Side-chain replacements in a minibinder against a Cro/CI family transcriptional regulator

The starting design is an 88-residue helical minibinder that lays its second helix against the target, a Cro/CI family transcriptional regulator. All structures and outcomes here are computed predictions, and none comes from a laboratory measurement.

Target sequence: MTPLQKVFSIVGGKSALAKHFGILPWAVAKWEKSKVPAERCPDIEALTNSQVTCEELRPDVNWAVLRKKRK

Starting binder sequence: SRAERIKKALLRHVAEETPTIPELHRQGDSAEITKDKIMVEIVRKAKEKDGLKDVGKHEDVLDAVEEELIKIVTAAKAVVDAEIAANQ

In silico complex, binder last:
């Protein structure tokens, strides 16, 4: 199960995630075929109550540096 | 419009982040990763500093800003690469 599929399971599906962001389900489907946009990851992490993390969604991004800026 | 206000705020934050691009590139970040890190920071700033909590609802604005940012990062990377080549 990919991290994004885990997100779908937690929030109730692709359409539920799209509704949370106020975007079309097609946009969420694009993420499934490519990558989750890095700028969406903090909101997804918060939405899942950290059950799916930024590090899981985009392991290619160095989140430690970005987390320091938030503090 | 709200979309225009969000786009203007995001582009202002892009300008604030632009001076960091050369260092991120020298640290080994690809252009795509550099763009990703800056997108995270400008969205955060728009929400936290400008109170624009709904930025995520504006997919078309985010796409437009990302497209512009890719161009900026690519140009800055080319400048850094030229500087490195000249100093070797």
């Amino acid at each position: 199960m990919t991290p994004l599929q885990k997100v779908f399971s937690i929030v109730g599906g692709k359409s539920a995630l799209a509704k949370h962001f106020g975007i079309l389900p097609w946009a969420v489907a694009k993420w499934e075929k490519s990558k989750v946009p890095a700028e969406r990851c903090p909101d997804i992490e918060a939405l899942t109550n950290s059950q799916v993390t930024c590090e899981e969604l985009r392991p290619d991004v160095n989140w430690a540096v970005l987390r320091k800026k938030r503090k | 419009s709200r979309a225009e206000r969000i786009k203007k705020a995001l582009l202002r934050h892009v300008a604030e982040e632009t001076p960091t691009i050369p260092e991120l590139h020298r640290q080994g970040d690809s252009a795509e990763i550099t763009k990703d890190k800056i997108m995270v920071e400008i969205v955060r700033k728009a929400k936290e500093k400008d109170g624009l909590k709904d930025v995520g609802k504006h997919e078309d604005v985010l796409d437009a800003v990302e497209e512009e940012l890719i161009k900026i990062v690519t140009a800055a990377k080319a400048v850094v690469d030229a500087e490195i080549a000249a100093n070797q």

In the middle of helix 2, binder V40 rests against target A38, W63 and L66, and binder K37 and E41 also touch that leucine. Binder E32, D36 and K47 form salt bridges with target K35, R58 and D43, respectively. Outside this helix, target R40 makes a hydrogen bond to the backbone of binder loop residue G56 and a salt bridge to E59 in binder helix 3.

The first variant combines R44L and K57F and is expected to be a far weaker binder. R44, in helix 2, originally lies against target R70, while loop residue K57 grazes target F21, G22 and I23. With two positive side chains made hydrophobic, the variant cannot be placed reliably on the target, so neither replacement can be singled out.

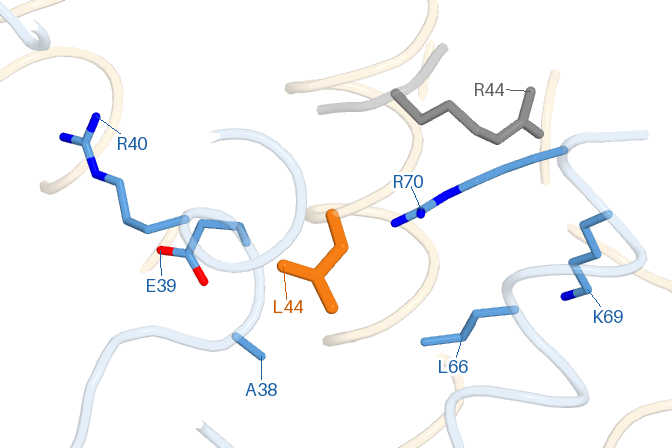
R44L laid onto the earlier pose near target L66, K69 and R70, with the old side chain gray, the new one orange and target residues blue. Here and below, any dashes link polar atoms that lie close in one sampled model; the text counts only contacts that most of the models share.

K37M with K49R, both in helix 2, is predicted to improve binding. Lysine 37 touches only target L66, whereas methionine also reaches N62 and V65. Its flexible, uncharged chain plausibly suits this largely nonpolar patch, although K49R, which has no lasting target contact, is not tested separately. Despite losing the salt bridge from binder E59 to target R40, this variant becomes the running best.

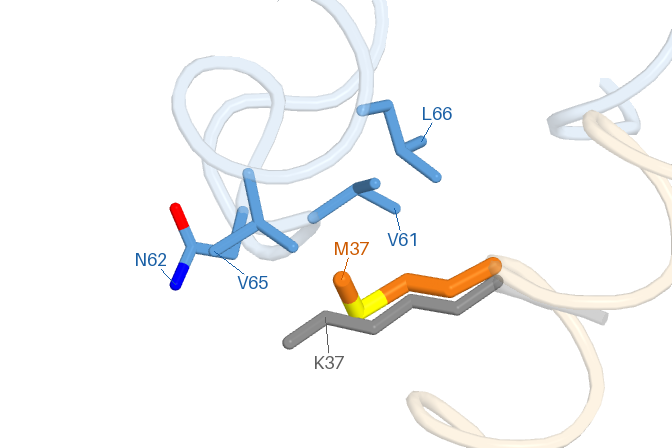
K37M beside target V61, N62, V65 and L66.

With D36F and E59D, the modelled interface deteriorates sharply. Binder D36 sits against target A38 and pairs with R58, while binder E59 now only skims target I23, A27 and R40. Phenylalanine adds bulk and cannot form a salt bridge, a possible cause, but the variant has no dependable pose in which to check this.

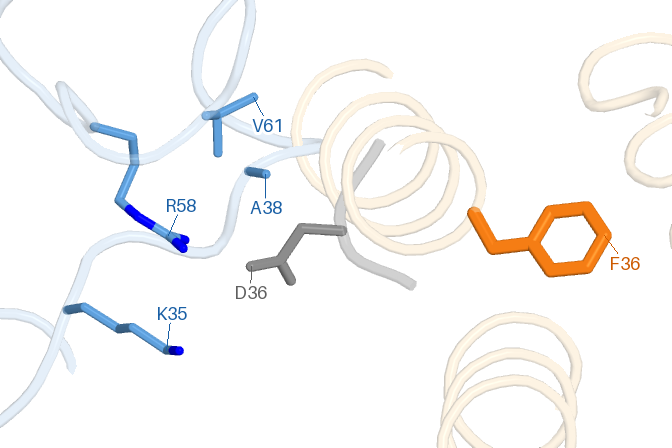
D36F laid onto the earlier pose near target K35, A38, R58 and V61.

I33V and E41D together are predicted to be tolerated, without a gain. Each shortens a helix 2 side chain. Position 33 goes from resting on target D60 to brushing D60, V61 and N62, and position 41 gives up target L66 while hardly reaching K69. The looser packing apparently costs little, and the running best stands.

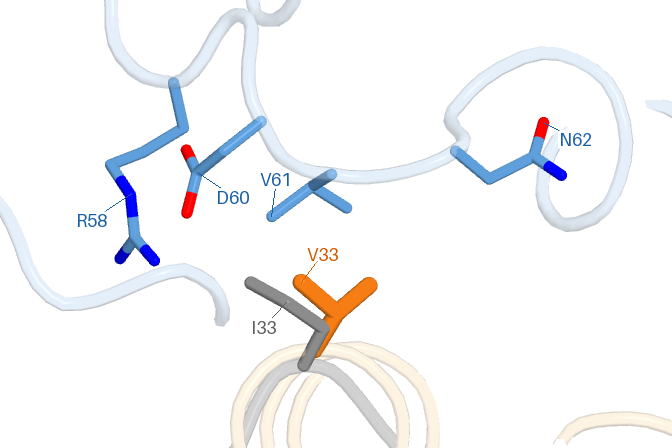
I33V near target R58, D60, V61 and N62.

Pairing E41Q with R44K leaves predicted binding about the same. Glutamine keeps the glutamate's contacts with target L66 and K69, suggesting that a negative charge is unnecessary there. Binder R44 has no consistent contact in the running best, and lysine only grazes target R70. Neither replacement is kept.

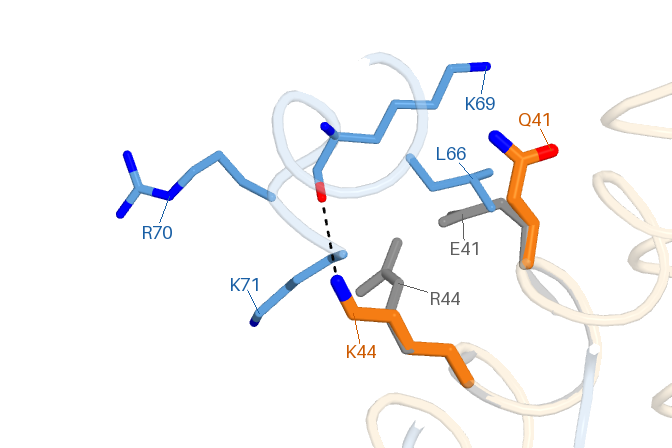
E41Q and R44K beside target L66, K69, R70 and K71.

V79I alone is predicted to be neutral and is not adopted. Neither valine nor the slightly larger isoleucine engages the target from this position in helix 3.

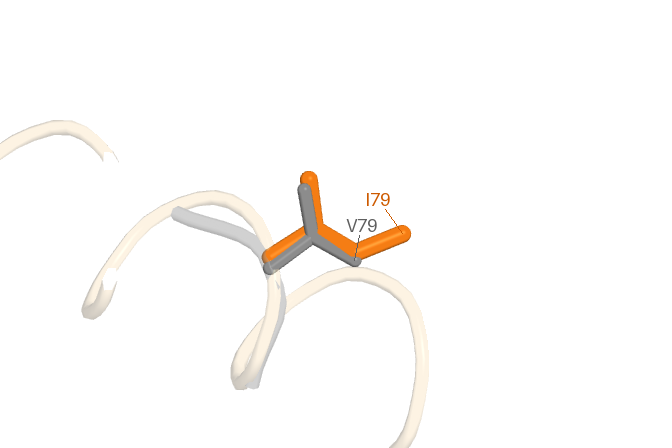
V79I, with no target residue close enough to draw.

R44K on its own also makes little difference to the modelled interface. Lysine preserves the positive charge and adds only glancing contact with target K69 and R70. The running best retains arginine.

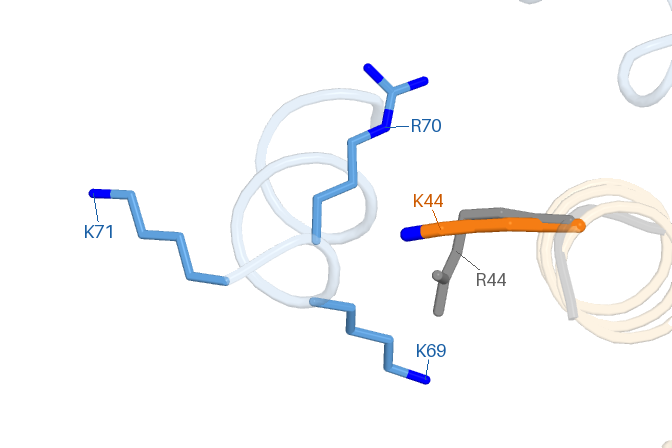
R44K near target K69, R70 and K71.

E41I is predicted to stabilize the complex. Isoleucine meets the same target residues as glutamate, L66 and K69, but its hydrocarbon surface probably better matches a leucine and the aliphatic stem of a lysine. One helical turn away, binder R44 gains a hydrogen bond to the backbone of target L66. As the only replacement, E41I accounts for the gain and is carried forward.

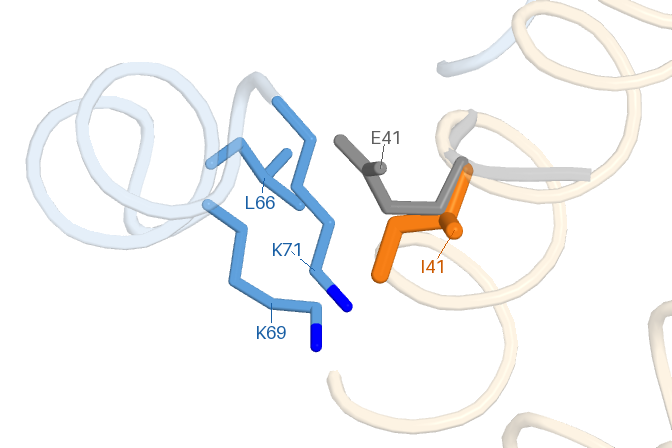
E41I beside target L66, K69 and K71.

The variant carrying P19G and A78K is expected to bind about as well as the running best. These positions, in helices 1 and 3, have no regular target contact before or after. Binder R44 settles against target R70 without evident benefit, and the pair is dropped.

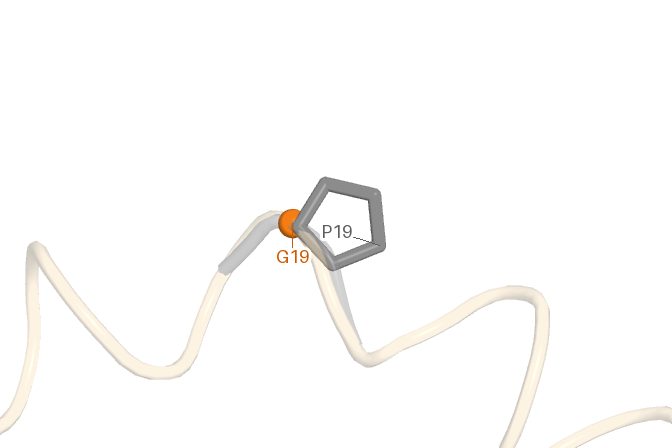
P19G, with no target residue within drawing distance.

D36Y with M39E is predicted to be severely damaging. Tyrosine removes the charge that pairs with target R58, and glutamate puts a negative charge where binder M39 lies against the acidic target E39. Either could be responsible, and no reliable pose emerges. Both variants with an aromatic residue at binder position 36 thus fare badly, though each carries a second replacement.

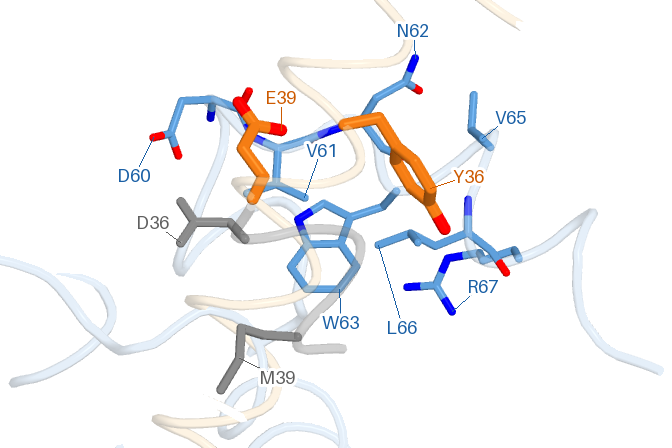
D36Y and M39E laid onto the earlier pose, with target D60, V61, W63 and L66 among the residues drawn.

Predicted binding hardly shifts with E17D and K57R. In helix 1, the shorter aspartate loses a marginal contact with target K69. In the loop, arginine skims target F21, G22 and I23 just as lysine does. Binder R44 again picks up target R70, but the running best is unchanged.

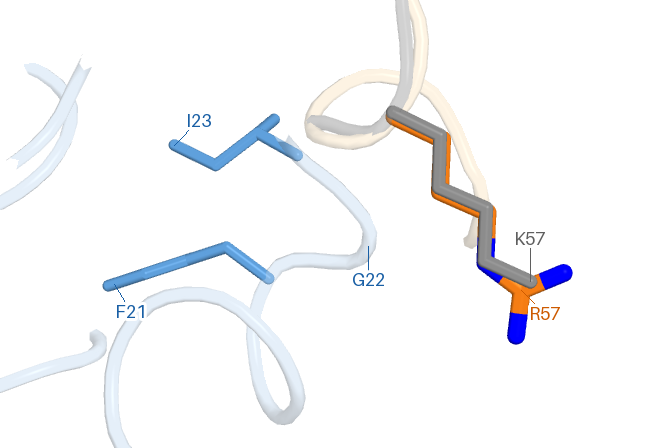
K57R near target F21, G22 and I23.

Q27E and M37R are predicted to impair binding. Position 27, in helix 1, loses its faint contact with target N62 and V65. Arginine 37 keeps target L66, touches V61 and hydrogen-bonds to its backbone, but gives up methionine's packing against N62 and V65. Binder R44 also loses its hydrogen bond. The new polar contact seems not to repay these losses.

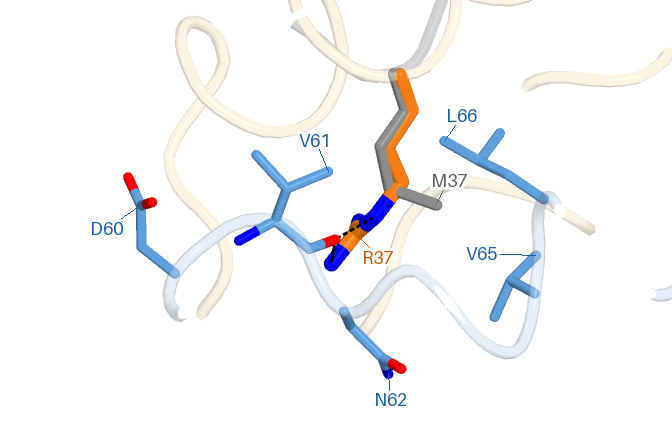
M37R beside target D60, V61, N62, V65 and L66.

Combining M37V with M39N gives what is expected to be a weaker binder. Valine is nonpolar but short, and reaches only target L66, so length may matter at position 37. Asparagine 39 maintains the contact with target E39. Binder D36 gains a contact with target V61, while the hydrogen bond from binder R44 disappears.

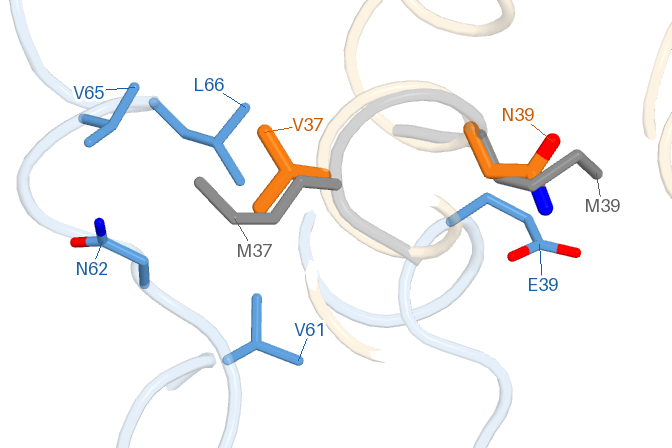
M37V and M39N near target E39, N62, V65 and L66.

M37K with R44K is predicted to destabilize the complex greatly. The restored lysine 37 retains target L66 but loses N62 and V65, and lysine 44 does not reproduce arginine's hydrogen bond to the target backbone. R44K is tolerated in the earlier design that lacks this bond, so arginine may matter more now, although this pair cannot separate the two effects.

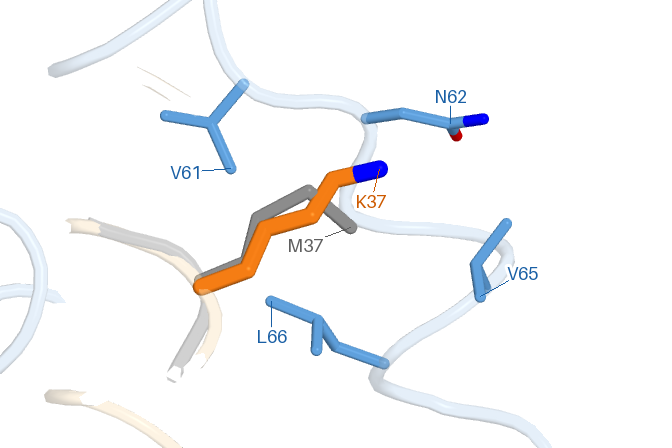
M37K beside target V61, N62, V65 and L66.

H25L, in helix 1, together with V79I is predicted to be advantageous. Neither position holds a target contact before or after, so the contacts do not explain the gain. The earlier neutrality of V79I hints at an indirect effect of H25L or of the combination. Both replacements join the running best.

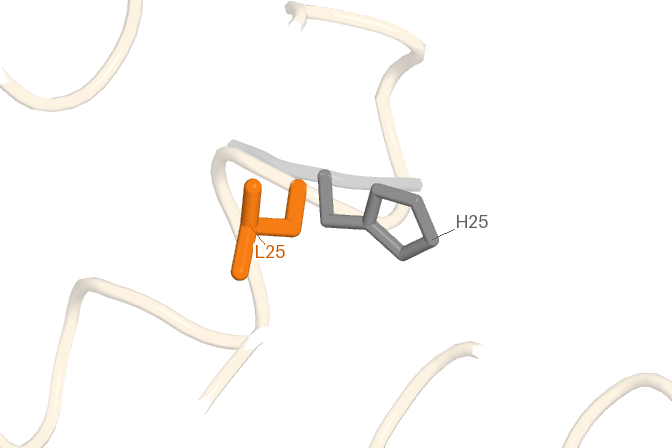
H25L, with no target residue near enough to show.

The modelled interface deteriorates with E59K and L62P, both in helix 3. Position 59 loses light contacts with target I23, A27 and R40, and position 62 no longer brushes that arginine, although binder V40 gains a contact with target E39. Lysine may be repelled by target R40, and proline may distort the helix. Neither is kept.

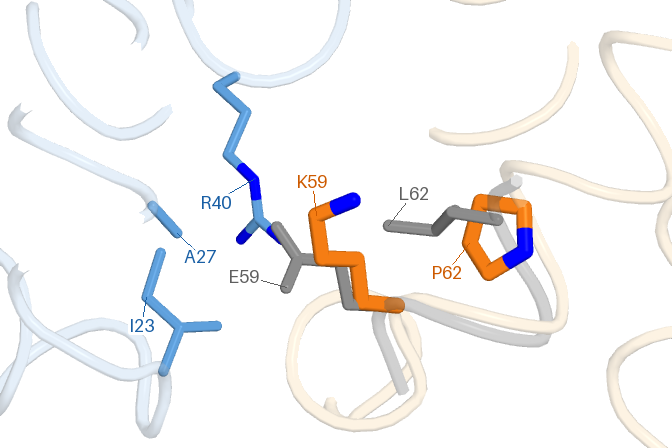
E59K and L62P near target I23, A27 and R40.

The best design overall carries H25L, K37M, E41I, K49R and V79I. Its interface is modelled with confidence and includes a salt bridge, absent at the start, from binder E48 to target R70. It is expected to be a much stronger binder than the starting design.

Final binder sequence: SRAERIKKALLRHVAEETPTIPELLRQGDSAEITKDMIMVIIVRKAKERDGLKDVGKHEDVLDAVEEELIKIVTAAKAIVDAEIAANQ

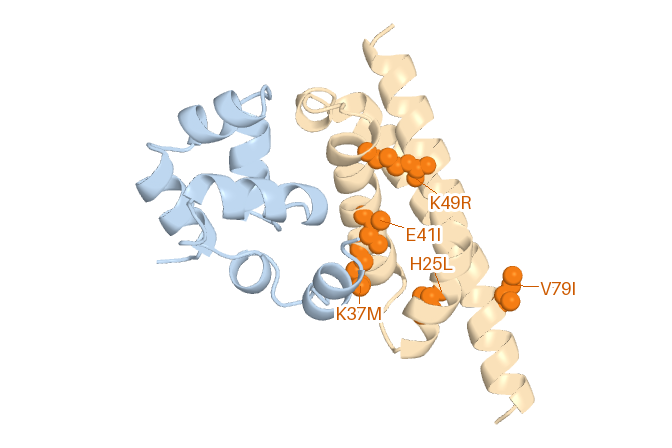
The whole final complex, with the target pale blue, the binder pale orange and side chains that differ from the start as orange spheres.

For this target, the predictions favor a helix that presents nonpolar side chains to the surface around target L66. On the binder, that means a long, uncharged methionine at 37, valine at 40 and isoleucine at 41, with I33, M39 and V43 extending the packing. Polar contacts surround this center: binder E32, D36, K47 and E48 pair with target K35, R58, D43 and R70, binder R44 bonds to the backbone of target L66, and the backbone of binder G56 meets target R40.

Conservative replacements at binder positions 33 and 57 appear tolerated. On the evidence of paired replacements, the predictions disfavor aromatic residues at 36, charged or short residues at 37, an acid at 39 facing target E39, hydrophobic residues at 44 and 57 together, and lysine at 59 combined with proline at 62.